# Side-chain changes in a minibinder against a Diabrotica lectin domain

The target is a ricin B lectin domain-containing protein from Diabrotica.

Target sequence: MSRLPINVFILGLTITTFSRLVTCEAENGVAIKNKYTSLVLSSQNDEVTTTFFDDEDGTMVWNITPAKNDSDIYFIVNEGNGKVLEARTPTLPVMANKSNNDHQKWKLDNKGKITSVAYPDRFLTYDENLNAVLNNTLDTLEADQWLFQKPQEDPLGRHLW

Starting binder: VEVDEKTVKEMQKILDKAKRAKDNNSSPFVEATKNLVKDLSKEEREVLMKEFMEYVDENFTKEDIRKKRGILKDILKVLFQ

Predicted structure:
């Protein structure tokens, strides 16, 4: 009765080139794509909507930045305008200048659900006009789940942690 | 769940007409889509929505999408009712 555990050695060899290949040129952050509609989150001035992806439109590209170490709490920063996603009310997400308050912090889980820190029962989804909205109930599976995808790594898809 | 191939082809015709439209008036395309899907179940509309998204991805250029974004979103809203 003997088995040799070799998993640790193989795991250590697989992490080598991730960040260096990604930085070669014109790399933007991530698109935030709804799992159900396939539409992506976009900044329209101070409003937040979902729309068809265009990799040349910086308002559809986001940076997911840790808000504190060793946590699942993040800022969601728009590359096109530098503003952050903010829960202005329990129902309304907007773009705002970064101010490091709980309304601008988001809890991201491993299924891609984006939950407001300021309103912990509220999660990002879309309304009947395909605009971004915060809601506390859901009647469509995966409508509250998002994929974080780099435009140049289309087949890879990226899920939050 | 499947959607009749005739229905898929009709959706594609609506999208082709929207691509070629000279203005951004969604009404004729929204009404055509409502008539197309009026007897479809929610599950059949979800299949048609995926066919819609695949057709747009394969047949619309980036410029087509930029010009027709509003019409495309208005059509898509009908599928999500």
């Amino acid at each position: 009765m003997s088995r040799l555990p070799i998993n640790v050695f193989i795991l250590g060899l697989t992490i080598t080139t991730f960040s260096r290949l990604v930085t070669c040129e014109a790399e933007n952050g991530v698109a935030i794509k709804n799992k159900y509609t396939s539409l992506v989150l976009s900044s329209q001035n101070d409003e937040v909507t979902t729309t068809f992806f265009d990799d040349e439109d910086g308002t559809m590209v986001w940076n997911i930045t840790p808000a504190k170490n060793d946590s699942d709490i993040y800022f969601i920063v728009n590359e096109g305008n530098g503003k952050v996603l903010e829960a202005r009310t329990p129902t309304l997400p907007v773009m705002a200048n970064k101010s490091n308050n709980d309304h601008q912090k988001w809890k991201l889980d491993n299924k891609g659900k984006i939950t407001s820190v300021a309103y912990p029962d509220r999660f990002l989804t879309y309304d009947e006009n395909l605009n971004a909205v915060l809601n506390n109930t859901l009647d469509t599976l995966e409508a509250d789940q998002w994929l974080f995808q780099k435009p140049q790594e289309d087949p890879l898809g990226r899920h939050l942690w | 769940v499947e959607v009749d191939e005739k229905t898929v082809k009709e959706m594609q015709k609506i999208l082709d007409k929207a691509k070629r439209a000279k203005d951004n008036n969604s009404s004729p395309f929204v009404e055509a889509t409502k008539n197309l899907v009026k007897d479809l179940s929610k599950e059949e509309r979800e299949v048609l929505m995926k066919e819609f998204m695949e057709y747009v991805d394969e047949n619309f250029t980036k410029e087509d999408i930029r010009k027709k974004r509003g019409i495309l979103k208005d059509i898509l809203k009908v599928l999500f009712q």

All structures here are computed, so each effect on binding is a prediction, not a measurement.

## K to V at position 50, R to N at 69, K to R at 77

In the starting binder, the first parent, K50 on helix 3 has no steady target contact. On helix 4, R69 hydrogen-bonds to target T51 and the target F52 backbone, while K77 lies against target N129 and L130.

The variant is predicted to destabilize the complex and is dropped. N69 keeps the T51 bond but loses the backbone bond, and R77 adds one to N129. No single change can be blamed.

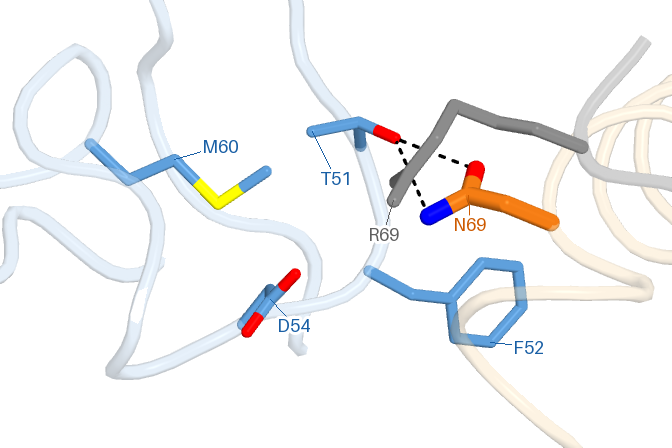
R to N at position 69, old side chain gray and new orange, with target T51, F52, D54 and M60 in blue. Each close-up shows one of several predicted models, with close polar atoms joined by dashes; a bond that most other predictions lack is treated as absent in the text.

## D to S at position 57

Binder D57, on helix 3, has no lasting target partner. With serine, predicted stability is about the same, so the parent stays. S57 touches target W161, apparently to little effect.

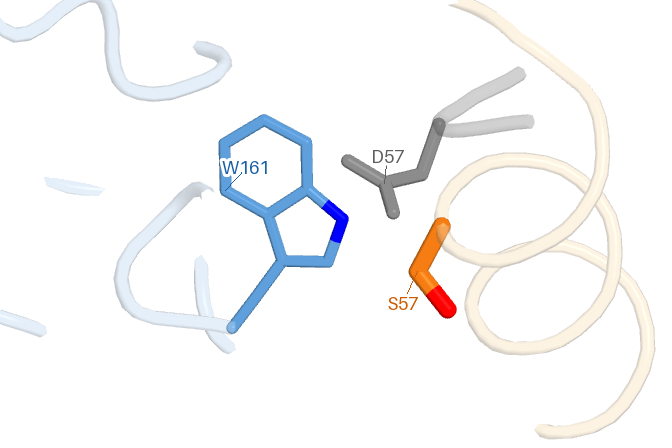
D to S at position 57, beside target W161.

## L to W at position 76, F to Y at 80

On binder helix 4, L76 contacts target L39 and L130, and F80 meets target Y36, T37 and L130. The pair is predicted to destabilize the complex greatly and is discarded. W76 trades L39 for T37, and Y80 shifts to target Y126, suggesting that this patch cannot accommodate the combined bulk.

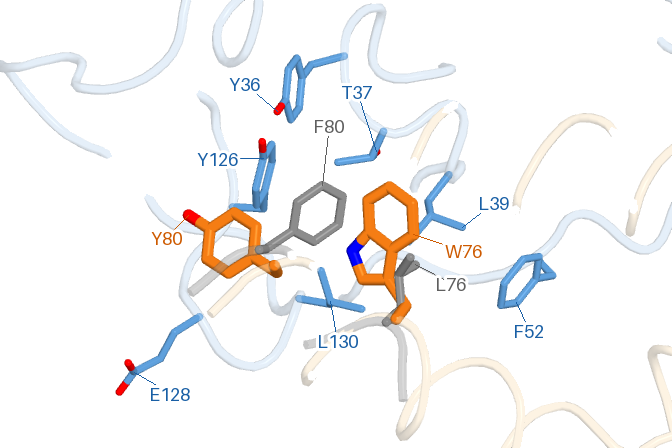
L to W at position 76 and F to Y at 80, near target Y36, T37, L39, Y126 and L130.

## V to I at position 56

Binder V56, on helix 3, rests against target F52. Isoleucine leaves predicted stability essentially unchanged and is not kept. Although larger, it only grazes the ring.

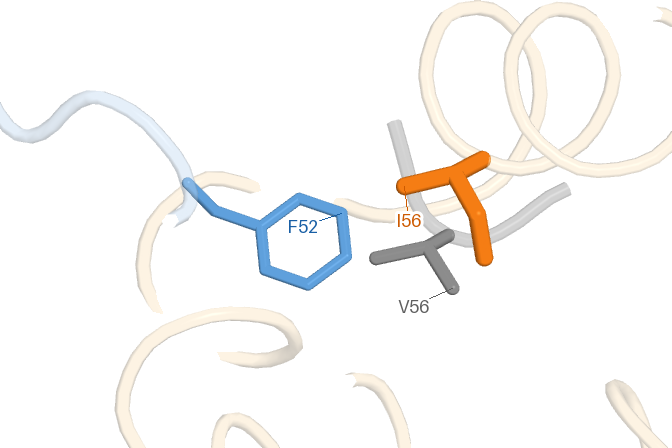
V to I at position 56, beside target F52.

## S to K at position 27, M to R at 49, F to M at 52

Binder S27, on helix 2, lacks steady target contacts. On helix 3, M49 brushes target Y36 and T37, and the binder's own F52 meets target F52.

The prediction is neutral, and the parent stays. R49 hydrogen-bonds to the Y36 backbone, while M52 barely reaches target F52. A gain and a loss may cancel.

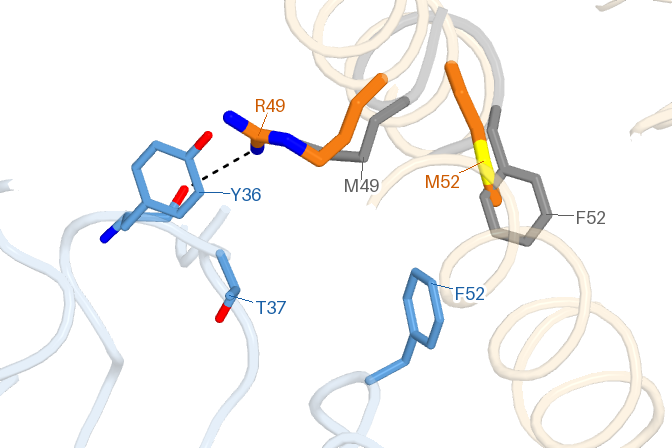
M to R at position 49 and F to M at 52, with target Y36, T37 and F52.

## E to R at position 46, K to D at 62, L to H at 72

E46 on binder helix 3 touches target Y36. On helix 4, K62 forms salt bridges with target D55 and E56, and L72 contacts target F52.

These changes are predicted to destabilize the complex and are dropped. R46 gains a salt bridge to target E142, but D62 puts a negative charge near D55, and H72 sets a polar ring against target F52. Charge repulsion plausibly contributes.

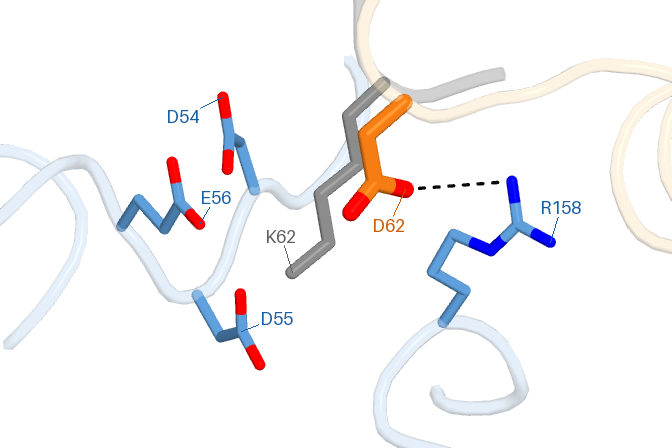
K to D at position 62, near target D54, D55 and E56.

## V to Y at position 56, F to G at 80

Binder V56 contacts target F52, and F80 covers target Y36, T37 and L130. Destabilization is predicted, so the parent stands. Y56 still meets target F52, but binder K73 no longer does, and G80 has no steady contact. Crowding at 56 or lost packing at 80 could be responsible.

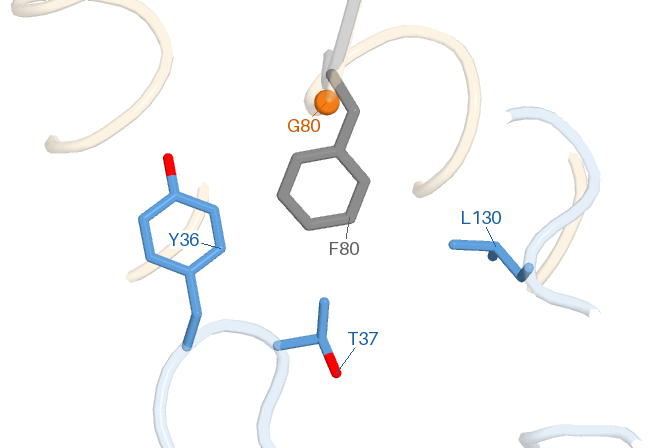
F to G at position 80, with target Y36, T37 and L130.

## K to L at position 42, V to W at 56

On binder helix 3, K42 skims target D139 and T140, and V56 touches target F52. The variant is predicted to destabilize the complex and is set aside. L42 has no steady partner. W56 contacts target F52, but binder K73 loses that ring and R69 loses its bond to target T51. A large aromatic at 56 may displace its neighbors.

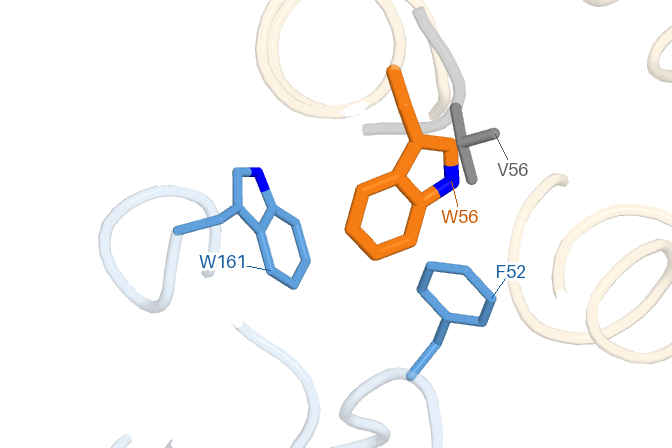
V to W at position 56, near target F52 and W161.

## R to V at position 69

Binder R69 hydrogen-bonds to target T51 and the target F52 backbone. Valine is predicted neither to stabilize nor to destabilize the complex, and arginine stays. V69 only brushes both residues, so those bonds seem dispensable, perhaps because exposed polar groups bond about as well to water.

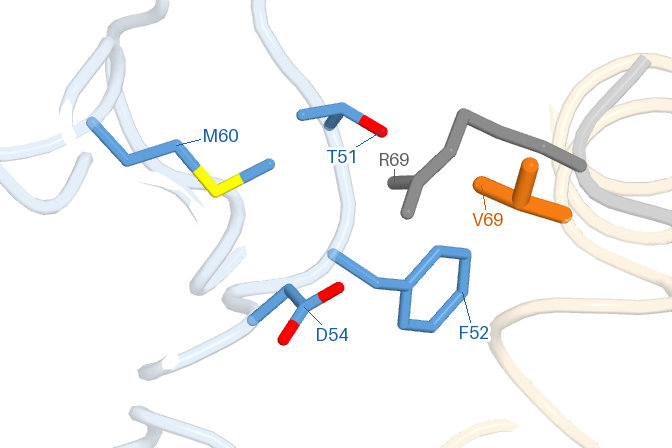
R to V at position 69, with target T51 and F52.

## E to S at position 46, F to M at 52

Binder E46 lies against target Y36, and binder F52 against target F52. Together the changes are predicted to stabilize the complex, and this variant becomes the parent.

S46 hydrogen-bonds to Y36, binder K50 gains a bond to the Y36 backbone, and M52 has no steady contact. Methionine at 52 also appeared in a neutral variant, which points toward serine without isolating it.

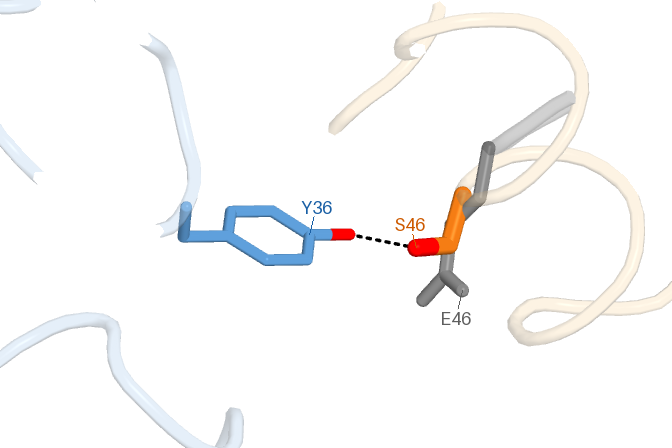
E to S at position 46, beside target Y36.

## S to E at position 46, R to K at 66

Binder S46 bonds to target Y36, while R66 on helix 4 forms salt bridges with target D54 and E56. A large destabilization is predicted, and neither change is kept. E46 touches Y36 without the hydrogen bond, and K66 scarcely reaches D54. Lysine keeps the charge but lacks arginine's reach and forked tip, so both losses may matter.

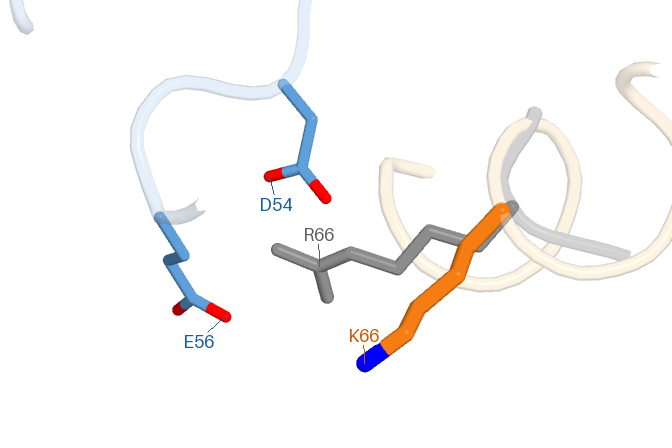
R to K at position 66, with target D54 and E56.

## F to V at position 60

F60 sits in a binder loop without steady target contact. Valine is predicted to destabilize the complex, so phenylalanine remains. V60 has no target partner either, and the contacts do not explain the result. The ring might support the binder's own fold.

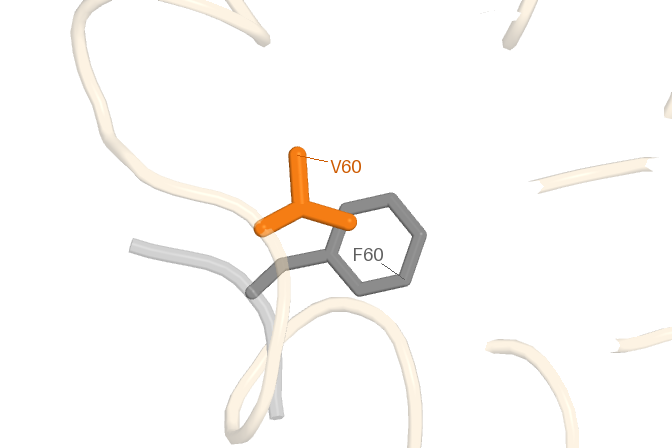
F to V at position 60, with no target residue close enough to draw.

## M to A at position 49

Binder M49 leans on target Y36. Trimming it is predicted to stabilize the complex, giving a new parent. A49 has no steady contact, but binder K42 and D57 gain hydrogen bonds to target T140 and the target H159 backbone, respectively. Binder L76 and F80 leave target L130. The benefit may be indirect, through a shift in how the helices sit.

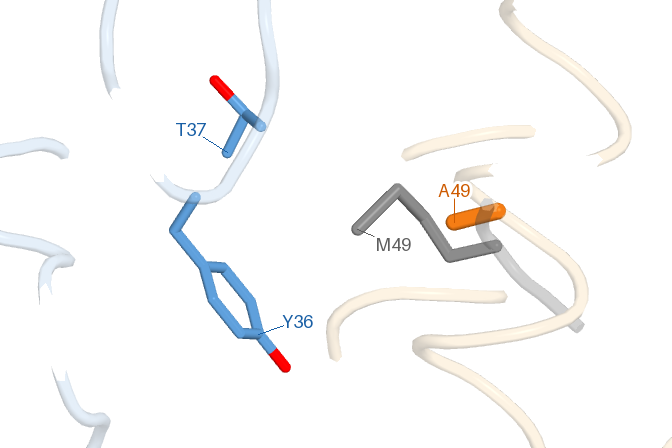
M to A at position 49, near target Y36 and T37.

## E to D at position 58, R to M at 69, L to F at 76

Binder E58, on helix 3, has no steady partner. R69 bonds to target T51 and F52, and L76 touches target L39 and F52. Predicted stability hardly moves, and the parent stays. D58 makes no lasting contact, while M69 and F76 both meet target F52. Again, the arginine's bonds look optional.

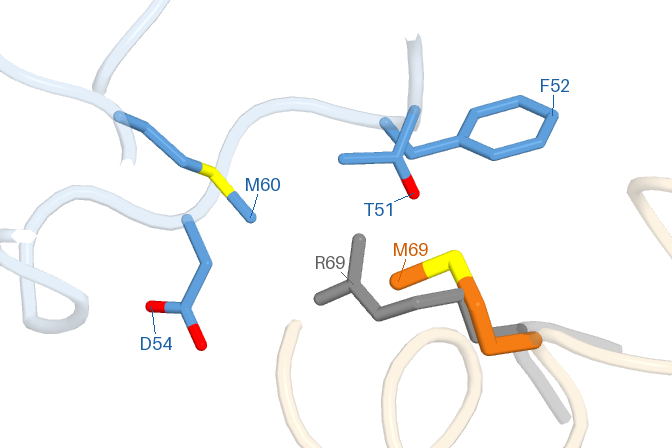
R to M at position 69, with target T51 and F52.

## M to F at position 53, I to Y at 65, R to D at 69

M53 on binder helix 3 contacts target S38, L39 and F52. On helix 4, I65 touches target F52, and R69 bonds to target T51 and F52.

The combination is predicted to destabilize the complex severely and is dropped. Binder F53 spreads onto target T37 and W161, Y65 swaps its packing for a bond to the target F53 backbone, and D69 barely reaches T51. Binder S46 also loses its bond to target Y36. Added bulk, or an acid near the target's acidic loop, could be the cause.

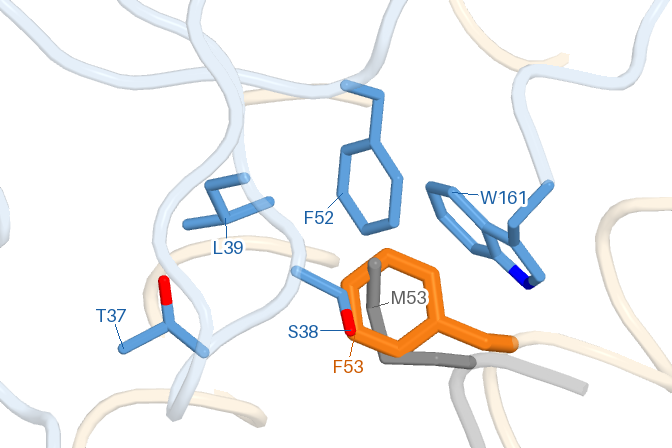
M to F at position 53, among target T37, S38, L39, F52 and W161.

## R to G at position 66

Binder R66 pairs with target D54 and E56. Glycine is predicted to destabilize the complex and is not kept. Both salt bridges vanish, the likely cause, although glycine may also loosen the helix.

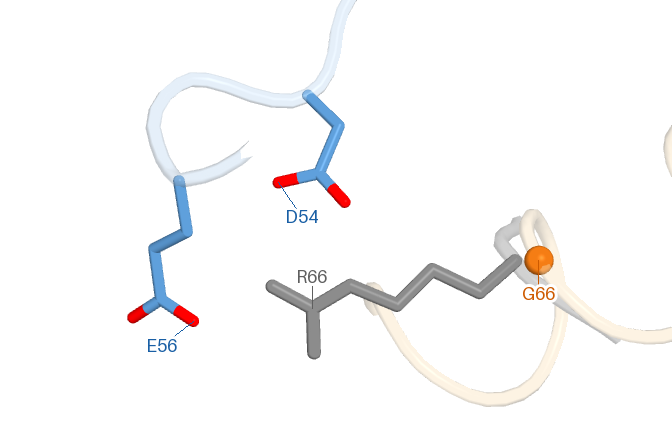
R to G at position 66, beside target D54 and E56.

## A to M at position 49, D to S at 57, F to L at 80

Binder A49 lacks a steady partner, D57 bonds to the target H159 backbone, and F80 touches target Y36 and T37. This variant is predicted to stabilize the complex, and all three changes are kept.

M49 and L80 both lie against Y36 and T37, S57 meets target R158, and binder L76 regains target L130. Earlier, S57 alone was neutral and removing M49 helped, so the gain may come from leucine or from the combination.

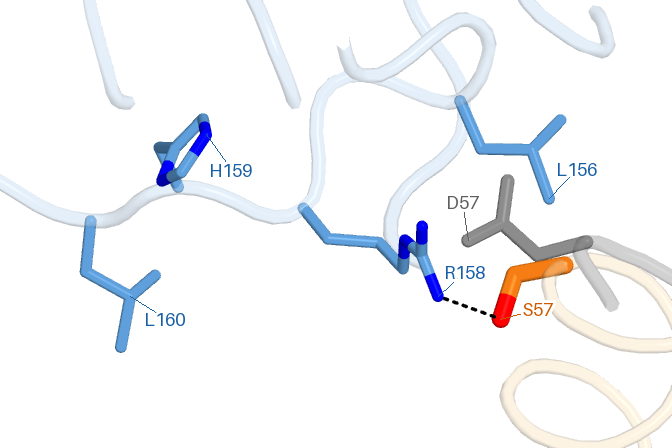
D to S at position 57, near target R158 and H159.

## What the predictions favor

That last variant is the best overall. Its interface is modeled with confidence, and its complex is predicted to be far more stable than the starting one.

Final binder: VEVDEKTVKEMQKILDKAKRAKDNNSSPFVEATKNLVKDLSKEERSVLMKEMMEYVSENFTKEDIRKKRGILKDILKVLLQ

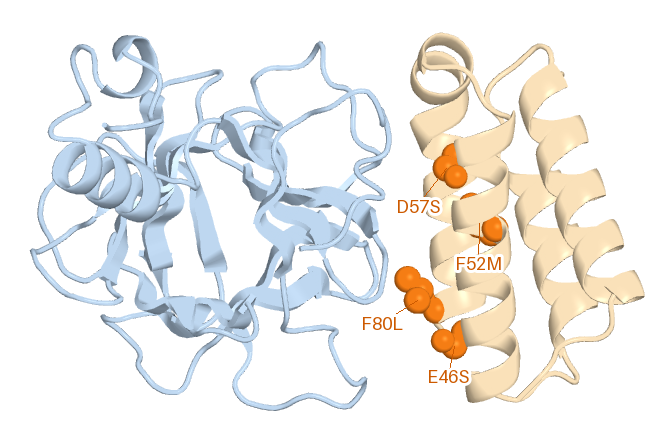
The final complex, target pale blue and binder pale orange, with side chains that differ from the start as orange spheres.

Helices 3 and 4 carry the interface. The predictions favor surrounding target F52 with moderately sized nonpolar side chains, here binder M53, V56, I65 and L72. Binder K73 hydrogen-bonds to the adjoining target strand at T49 and T50, while binder L76 and K77 cover target L130.

The target's acidic loop, D54 to E56, suits positive partners: lysine at binder position 62 and especially arginine at 66. Around target Y36, the favored binder combines a small hydrogen-bonding residue at 46, a backbone bond from K50, and nonpolar packing from M49 and L80. Position 69 tolerates valine or methionine.

The predictions argue against glycine at 66 and valine in place of binder F60. On the less certain evidence of combined changes, they also disfavor acids at 62 or 69, glycine at 80, large aromatics at 53, 56 or 65, and tryptophan at 76 paired with tyrosine at 80.